# Side-chain replacements in a minibinder against a response regulator domain

The target was a response regulatory domain-containing protein from Desulfovibrionaceae, possibly one domain of a longer chain, and the binder was a helical protein of 94 residues.

Target sequence: MPASIRLDIAITDRNPHVREFLCRELCGEGHRVGALAGAGQLLEGLRGGHPPQVLVLDPEAAGPRLAEVAASLKRCPEVLVLLHVFEGEGQQPGFEGAFVVEKQPDIGALKAAIRALAAQFAGRGPDRAQQQEKP

Starting binder sequence: SEEEEEEEELRELYRFLRRVLRRLRPEKAERFRRVIERESDDDEPYVATVRAILDEPADADVDDEEEQRELLHRAVYLYELIEFLARRMLRRRQ

Structure prediction before any mutation:
Amino acid sequence: MPASIRLDIAITDRNPHVREFLCRELCGEGHRVGALAGAGQLLEGLRGGHPPQVLVLDPEAAGPRLAEVAASLKRCPEVLVLLHVFEGEGQQPGFEGAFVVEKQPDIGALKAAIRALAAQFAGRGPDRAQQQEKP
Amino acid sequence: SEEEEEEEELRELYRFLRRVLRRLRPEKAERFRRVIERESDDDEPYVATVRAILDEPADADVDDEEEQRELLHRAVYLYELIEFLARRMLRRRQ
Repeated sequence: MPASIRLDIAITDRNPHVREFLCRELCGEGHRVGALAGAGQLLEGLRGGHPPQVLVLDPEAAGPRLAEVAASLKRCPEVLVLLHVFEGEGQQPGFEGAFVVEKQPDIGALKAAIRALAAQFAGRGPDRAQQQEKP
Repeated sequence: SEEEEEEEELRELYRFLRRVLRRLRPEKAERFRRVIERESDDDEPYVATVRAILDEPADADVDDEEEQRELLHRAVYLYELIEFLARRMLRRRQ
């Protein structure tokens, strides 16, 4: 089994228990995962020049500063944003280019989305035709 | 129908939560009870259902403290899914 590319992931959620749950699940996939309690820690990380490769964002964790987070992320286009939201909450102003994963009892969908992003960083996920198989 | 699909989804969420909760040691089950007391209105039917599940006989077959914490965290995640779905269903009936 090829180890997926190890990603630097920041996760957010309004609930500290959920942050711990997500952190453990994604660390079990081999990633380096940091939990952010809210917008303040996220924004400080972005300003400090240590952005994650992937941000798993619960918009409620950003709260009233969600628009500020959106603006800062536009200045960091290298950060891939994955909204982790309840059904019907995938439309967030300022996050039109973000990936959306609905919260599910089986975390498999989130893990699959992150594996797909890991493949994109490897440069082989969506463009497998780069291999010699295709003349 | 949409209502029947949501009711089935809610039943499935209760089943998932039940599996996790019955594996908790008593102190973790008590911590979970405190989480729902803090986060939820006791008058809501879904809260009463979850409390009834929490009162069912436990089968704490996991000794490891880290695994116990993981179960607690997963239970809270499942609870938030239940809360969201149950509140949405209530709003649609009003």

The site on the target comprised a helical surface bearing H17, V18, F21, R24 and E25, together with loops bearing D13, N15, F86 to E89, and K103 to P105. The binder met it mainly with helix 4, supported by helices 1 and 2.

All structures and changes in binding described here were computed with a model, not measured. Each design was made from, and compared with, the best one so far, called the reference.

## 1. L72Q

In helix 4 of the binder, L72 lay against the target's H17. Its replacement by glutamine was predicted to be deleterious. Q72 kept no consistent contact with the target, and the binder's V35 also lost touch with H17. Leucine probably offered the histidine ring a nonpolar surface that an amide could not supply.

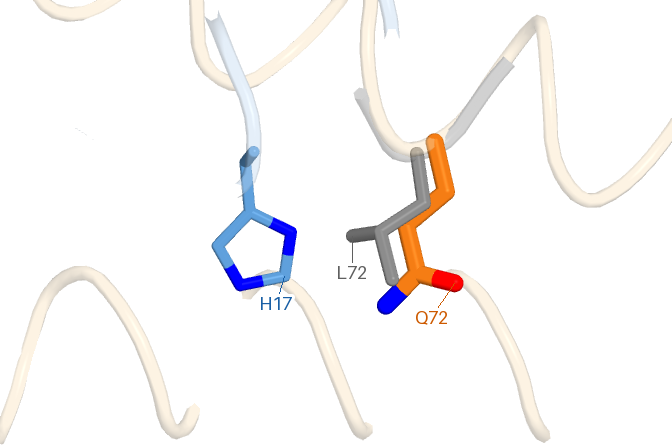
L72Q beside H17, with the old side chain in gray, the new one in orange and target residues in blue. Each close-up shows one of several predicted models, with close polar atoms joined by dashes; the text goes by what most predictions agree on, which may be fewer bonds.

## 2. V76Q and E80L

The binder's V76 also rested on the target's H17. One turn along helix 4, E80 hydrogen-bonded to the target's N15 and formed a salt bridge with R14, but sat near the like-charged D13. Together, V76Q and E80L were predicted to be strongly deleterious. The model could not place this binder reliably, so its contacts were unknown. Either a polar group in a nonpolar contact or a leucine among polar partners could have been responsible.

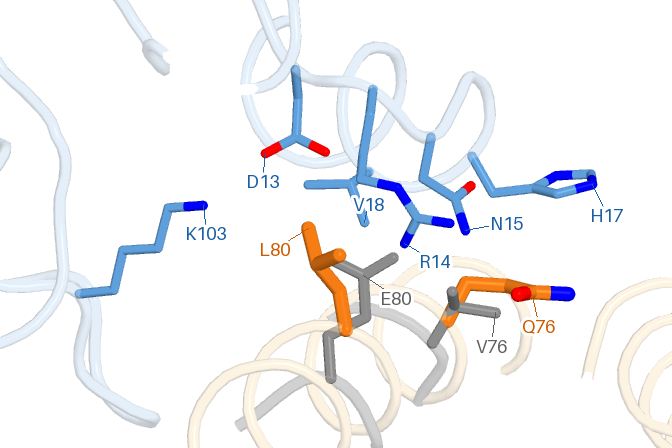
V76Q and E80L with target residues D13, R14, N15, H17, V18 and K103.

## 3. L81V and E83Q

L81, in helix 4, was nestled among the target's F86, K103, Q104 and P105, whereas the binder's E83 only grazed R14. Replacing them with valine and glutamine was predicted to be deleterious. V81 reached P105 alone, and Q83 had no lasting partner. Valine was probably too short to fill the space that leucine had occupied, although the two replacements were not tested separately.

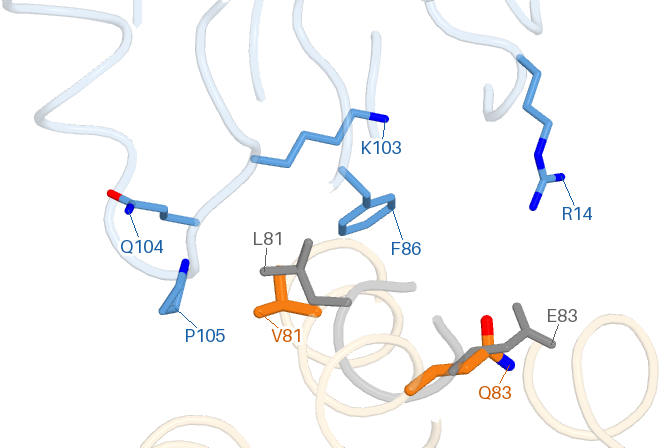
L81V and E83Q with target residues R14, F86, K103, Q104 and P105.

## 4. F16M and E80R

This design put methionine in place of F16, which touched the target's P105 from helix 1, and arginine in place of E80, beside the target's D13, R14 and N15. The predicted effect was deleterious. M16 retained the proline contact, while R80 gave up the glutamate's partners for a salt bridge with the target's E60. The long, positive side chain may have suited the spot beside R14 poorly, but a cost from methionine could not be excluded.

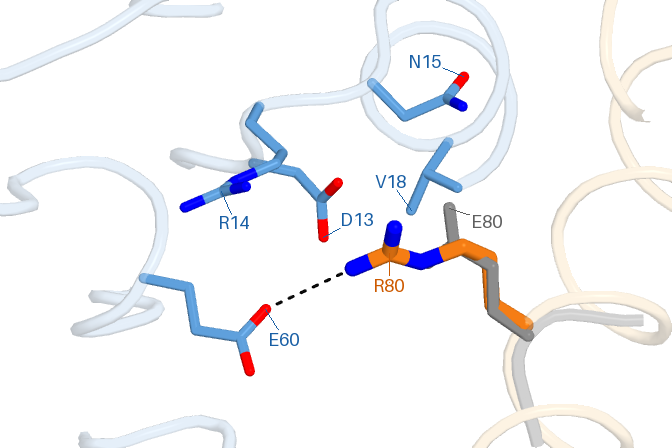
E80R with target residues D13, R14, N15, V18 and E60.

## 5. E9R

The binder's E9, in helix 1, lay close to another glutamate, the target's E87. Arginine at this position was predicted to be strongly beneficial. R9 lay along E87 and formed a salt bridge with it, so a single replacement had apparently turned repulsion into attraction. This design became the reference.

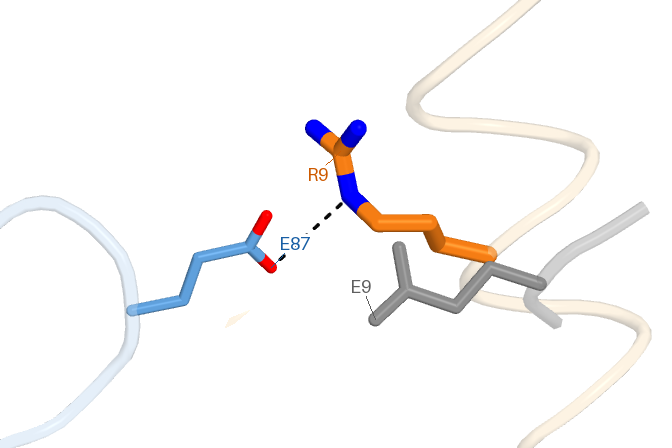
E9R beside the target's E87.

## 6. E39Q

From helix 2, the binder's E39 made a hydrogen bond to the target's N15. Exchanging the acid for its amide was predicted to be neutral, and the reference was retained. Q39 preserved the bond, which suggested that this contact did not require a negative charge.

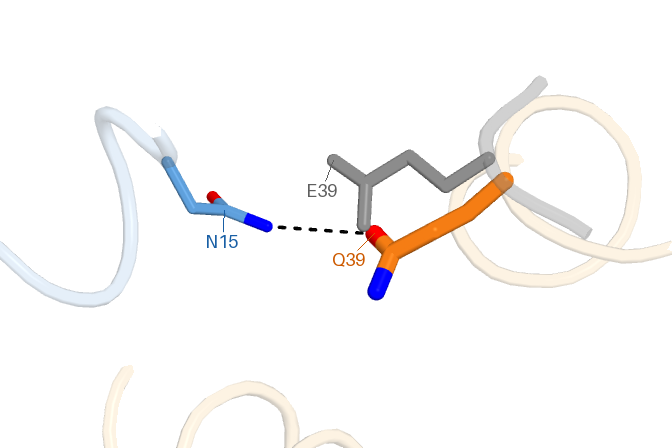
E39Q beside the target's N15.

## 7. E70K

E70, in helix 4, lay against the target's R24 and formed a salt bridge with it. Reversing the charge with lysine was predicted to be deleterious. K70 made only glancing contact with R24. The likely cause was the positive charge now placed beside the arginine, together with the loss of close packing.

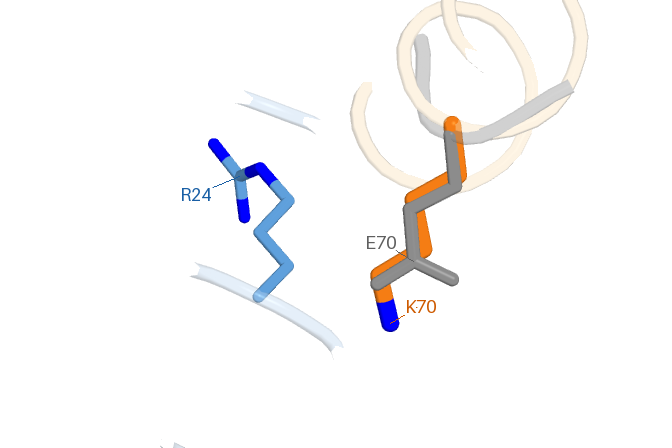
E70K beside the target's R24.

## 8. E70A and F84H

Here the binder's E70, partner of the target's R24, became alanine. Farther along helix 4, F84, which touched the target's F86 and E89, became histidine. The combination was predicted to be beneficial and was adopted as the reference.

A70 still touched R24 despite losing the salt bridge. The binder's H84 stayed against F86 and added a hydrogen bond to E89. A ring with polar nitrogens plausibly suited this mixed aromatic and acidic loop, although neither replacement could be credited alone.

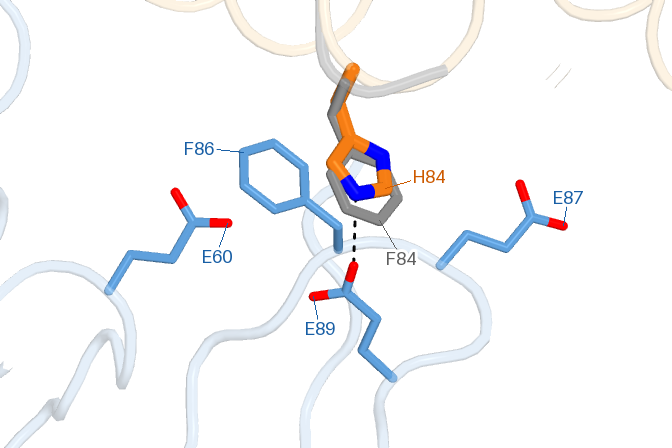
F84H with target residues E60, F86, E87 and E89.

## 9. R74N and Y77I

Both positions lay in the middle of helix 4. R74 rested on the target's F21 and paired with E25, while Y77 contacted the target's V18, F21, Q104 and I107 and hydrogen-bonded to the Q104 backbone. Substituting asparagine and isoleucine was predicted to be strongly deleterious.

N74 touched only P105, and I77 touched V18, Q104 and P105. Neither reached F21, and both the salt bridge and the backbone hydrogen bond were gone. Contacts also shifted elsewhere, suggesting that the shorter side chains no longer held the helix in the same position.

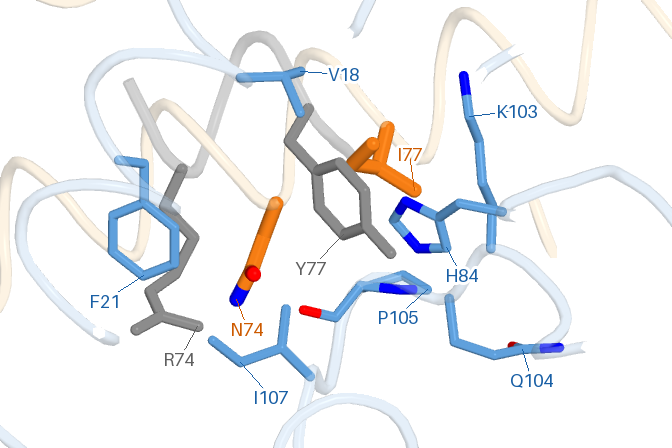
R74N and Y77I with target residues including V18, F21, Q104, P105 and I107.

## 10. E27D

The binder's E27, in helix 2, had no regular contact with the target. Shortening it to aspartate was predicted to be neutral, leaving the reference unchanged. D27 likewise stayed clear of the target, as might be expected of a conservative replacement outside the interface.

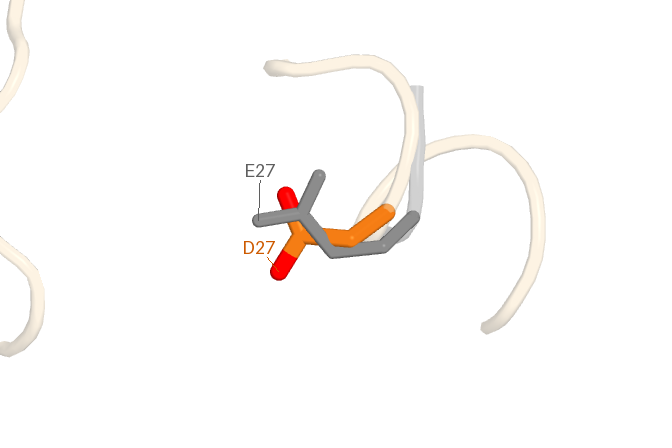
E27D, with no target residue near enough to be drawn.

## 11. A70E and H73D

This design restored glutamate at the binder's A70, which touched the target's R24, and introduced aspartate at H73, which lay against the target's H17, E20 and F21. The pair was predicted to be neutral and was not carried forward.

D73 hydrogen-bonded to H17 and still touched F21. Both new acids formed salt bridges with R24, but the binder's E66 lost its own. The acids may have competed for one arginine, limiting any net gain.

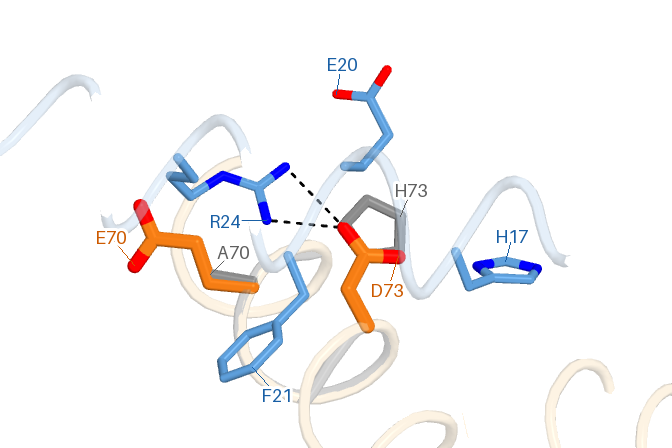
A70E and H73D with target residues H17, E20, F21 and R24.

## 12. F16I

In helix 1, F16 bordered the target's P105. The model predicted isoleucine to be neutral here, so the reference stood. I16 maintained the contact, as methionine had in design 4. The proline seemed to accept various nonpolar neighbors, with no need for an aromatic ring.

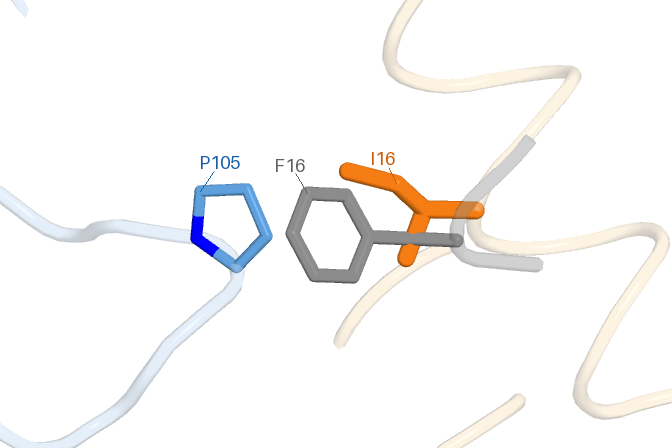
F16I beside the target's P105.

## 13. R69D and R88Q

Of these two arginines in helix 4, R69 had no persistent target partner, and R88 hydrogen-bonded to the backbone of the target's E87. Their replacement by aspartate and glutamine was predicted to be neutral and was not kept. D69 found no partner either, and Q88 merely brushed E87. The lost bond, at the edge of the interface, probably contributed little.

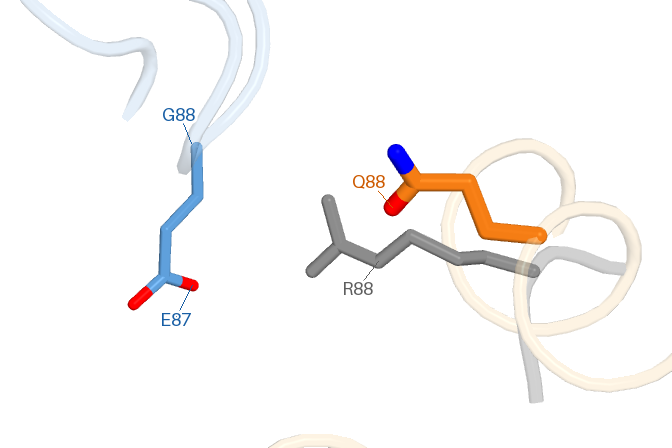
R88Q with target residues E87 and G88.

## 14. R74V and L81E

Valine replaced the binder's R74, which engaged the target's F21 and E25, and glutamate replaced L81, which sat among the target's F86, K103, Q104 and P105. This design was predicted to be strongly deleterious, and no trustworthy arrangement of the complex emerged. Valine could not form the arginine's salt bridge, and glutamate would bring a charge into largely nonpolar packing. Either might explain the result.

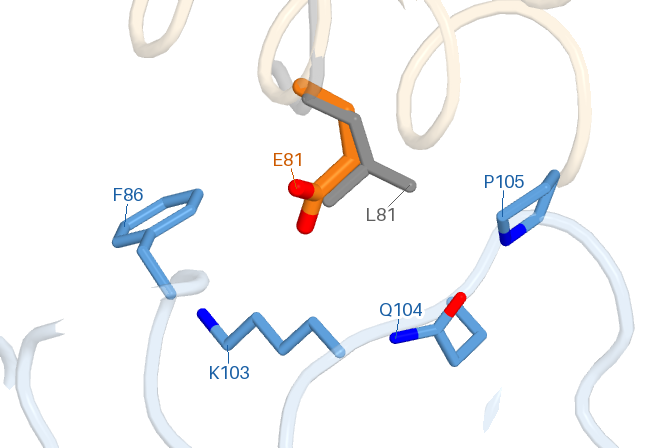
L81E, laid onto the earlier design's pose, with target residues F86, K103, Q104 and P105.

## 15. L13N

The binder's L13, in helix 1, was another neighbor of the target's P105. Asparagine was predicted to be neutral, and leucine remained in the reference. N13 scarcely reached the proline, so this contact appeared dispensable, perhaps because the binder's F16, L78 and L81 also surrounded P105.

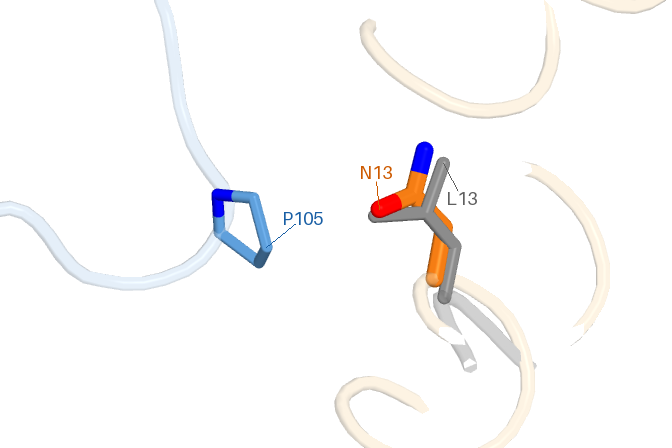
L13N beside the target's P105.

## 16. H73D and E80Q

Aspartate again replaced the binder's H73, beside the target's H17, E20 and F21, this time with alanine at position 70. Glutamine replaced E80, which hydrogen-bonded to the target's N15 but lay near the negative D13. These replacements were predicted to be beneficial, and the design became the reference.

D73 hydrogen-bonded to H17, touched F21 and paired with R24, while the binder's E66 kept its own salt bridge. Q80 hydrogen-bonded to D13 and lay against V18. The amide probably relieved charge repulsion while remaining polar, unlike the earlier leucine, and compact, unlike the arginine. Because D73 also had different neighbors than in design 11, the gain could not be assigned to Q80 alone.

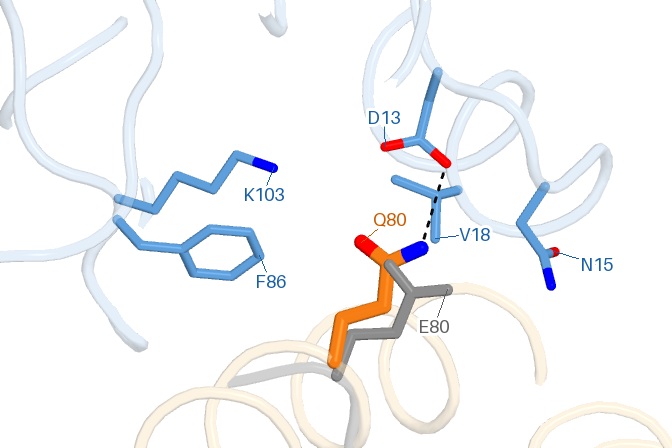
E80Q with target residues D13, N15, V18, F86 and K103.

## What the predictions favor at this site

Design 16 was the best overall, carrying E9R, E70A, H73D, E80Q and F84H. Its interface was modelled with confidence, and it was predicted to bind much better than the starting design.

Final binder sequence: SEEEEEEERLRELYRFLRRVLRRLRPEKAERFRRVIERESDDDEPYVATVRAILDEPADADVDDEEEQRALLDRAVYLYQLIEHLARRMLRRRQ

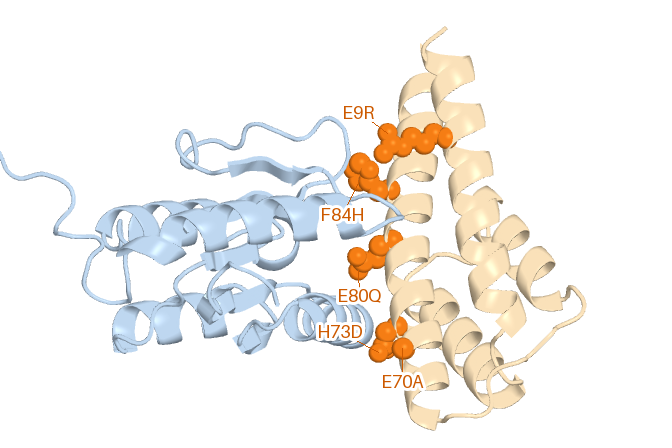
The final complex, with the target in pale blue, the binder in pale orange and the side chains that differ from the start as orange spheres.

The predictions favored a core on helix 4, with nonpolar L72 and V76 against the target's H17, long R74 spanning F21 and E25, aromatic Y77 reaching the Q104 backbone, and L81 filling the space between F86 and P105. Designs that shortened these side chains or made the nonpolar ones polar fared worse, although only L72 was tested alone.

Around this core, the predictions favored complementary charges and hydrogen bonds, most clearly a positive residue at binder position 9 facing the target's E87. Favored as pairs were alanine at 70 with histidine at 84, and aspartate at 73 with glutamine at 80. Binder positions 13, 16, 27, 39, 69 and 88 tolerated the replacements kept apart from the core. The features to avoid were like charges facing the target's E87 or R24, lost packing in the core, and probably leucine or arginine at binder position 80.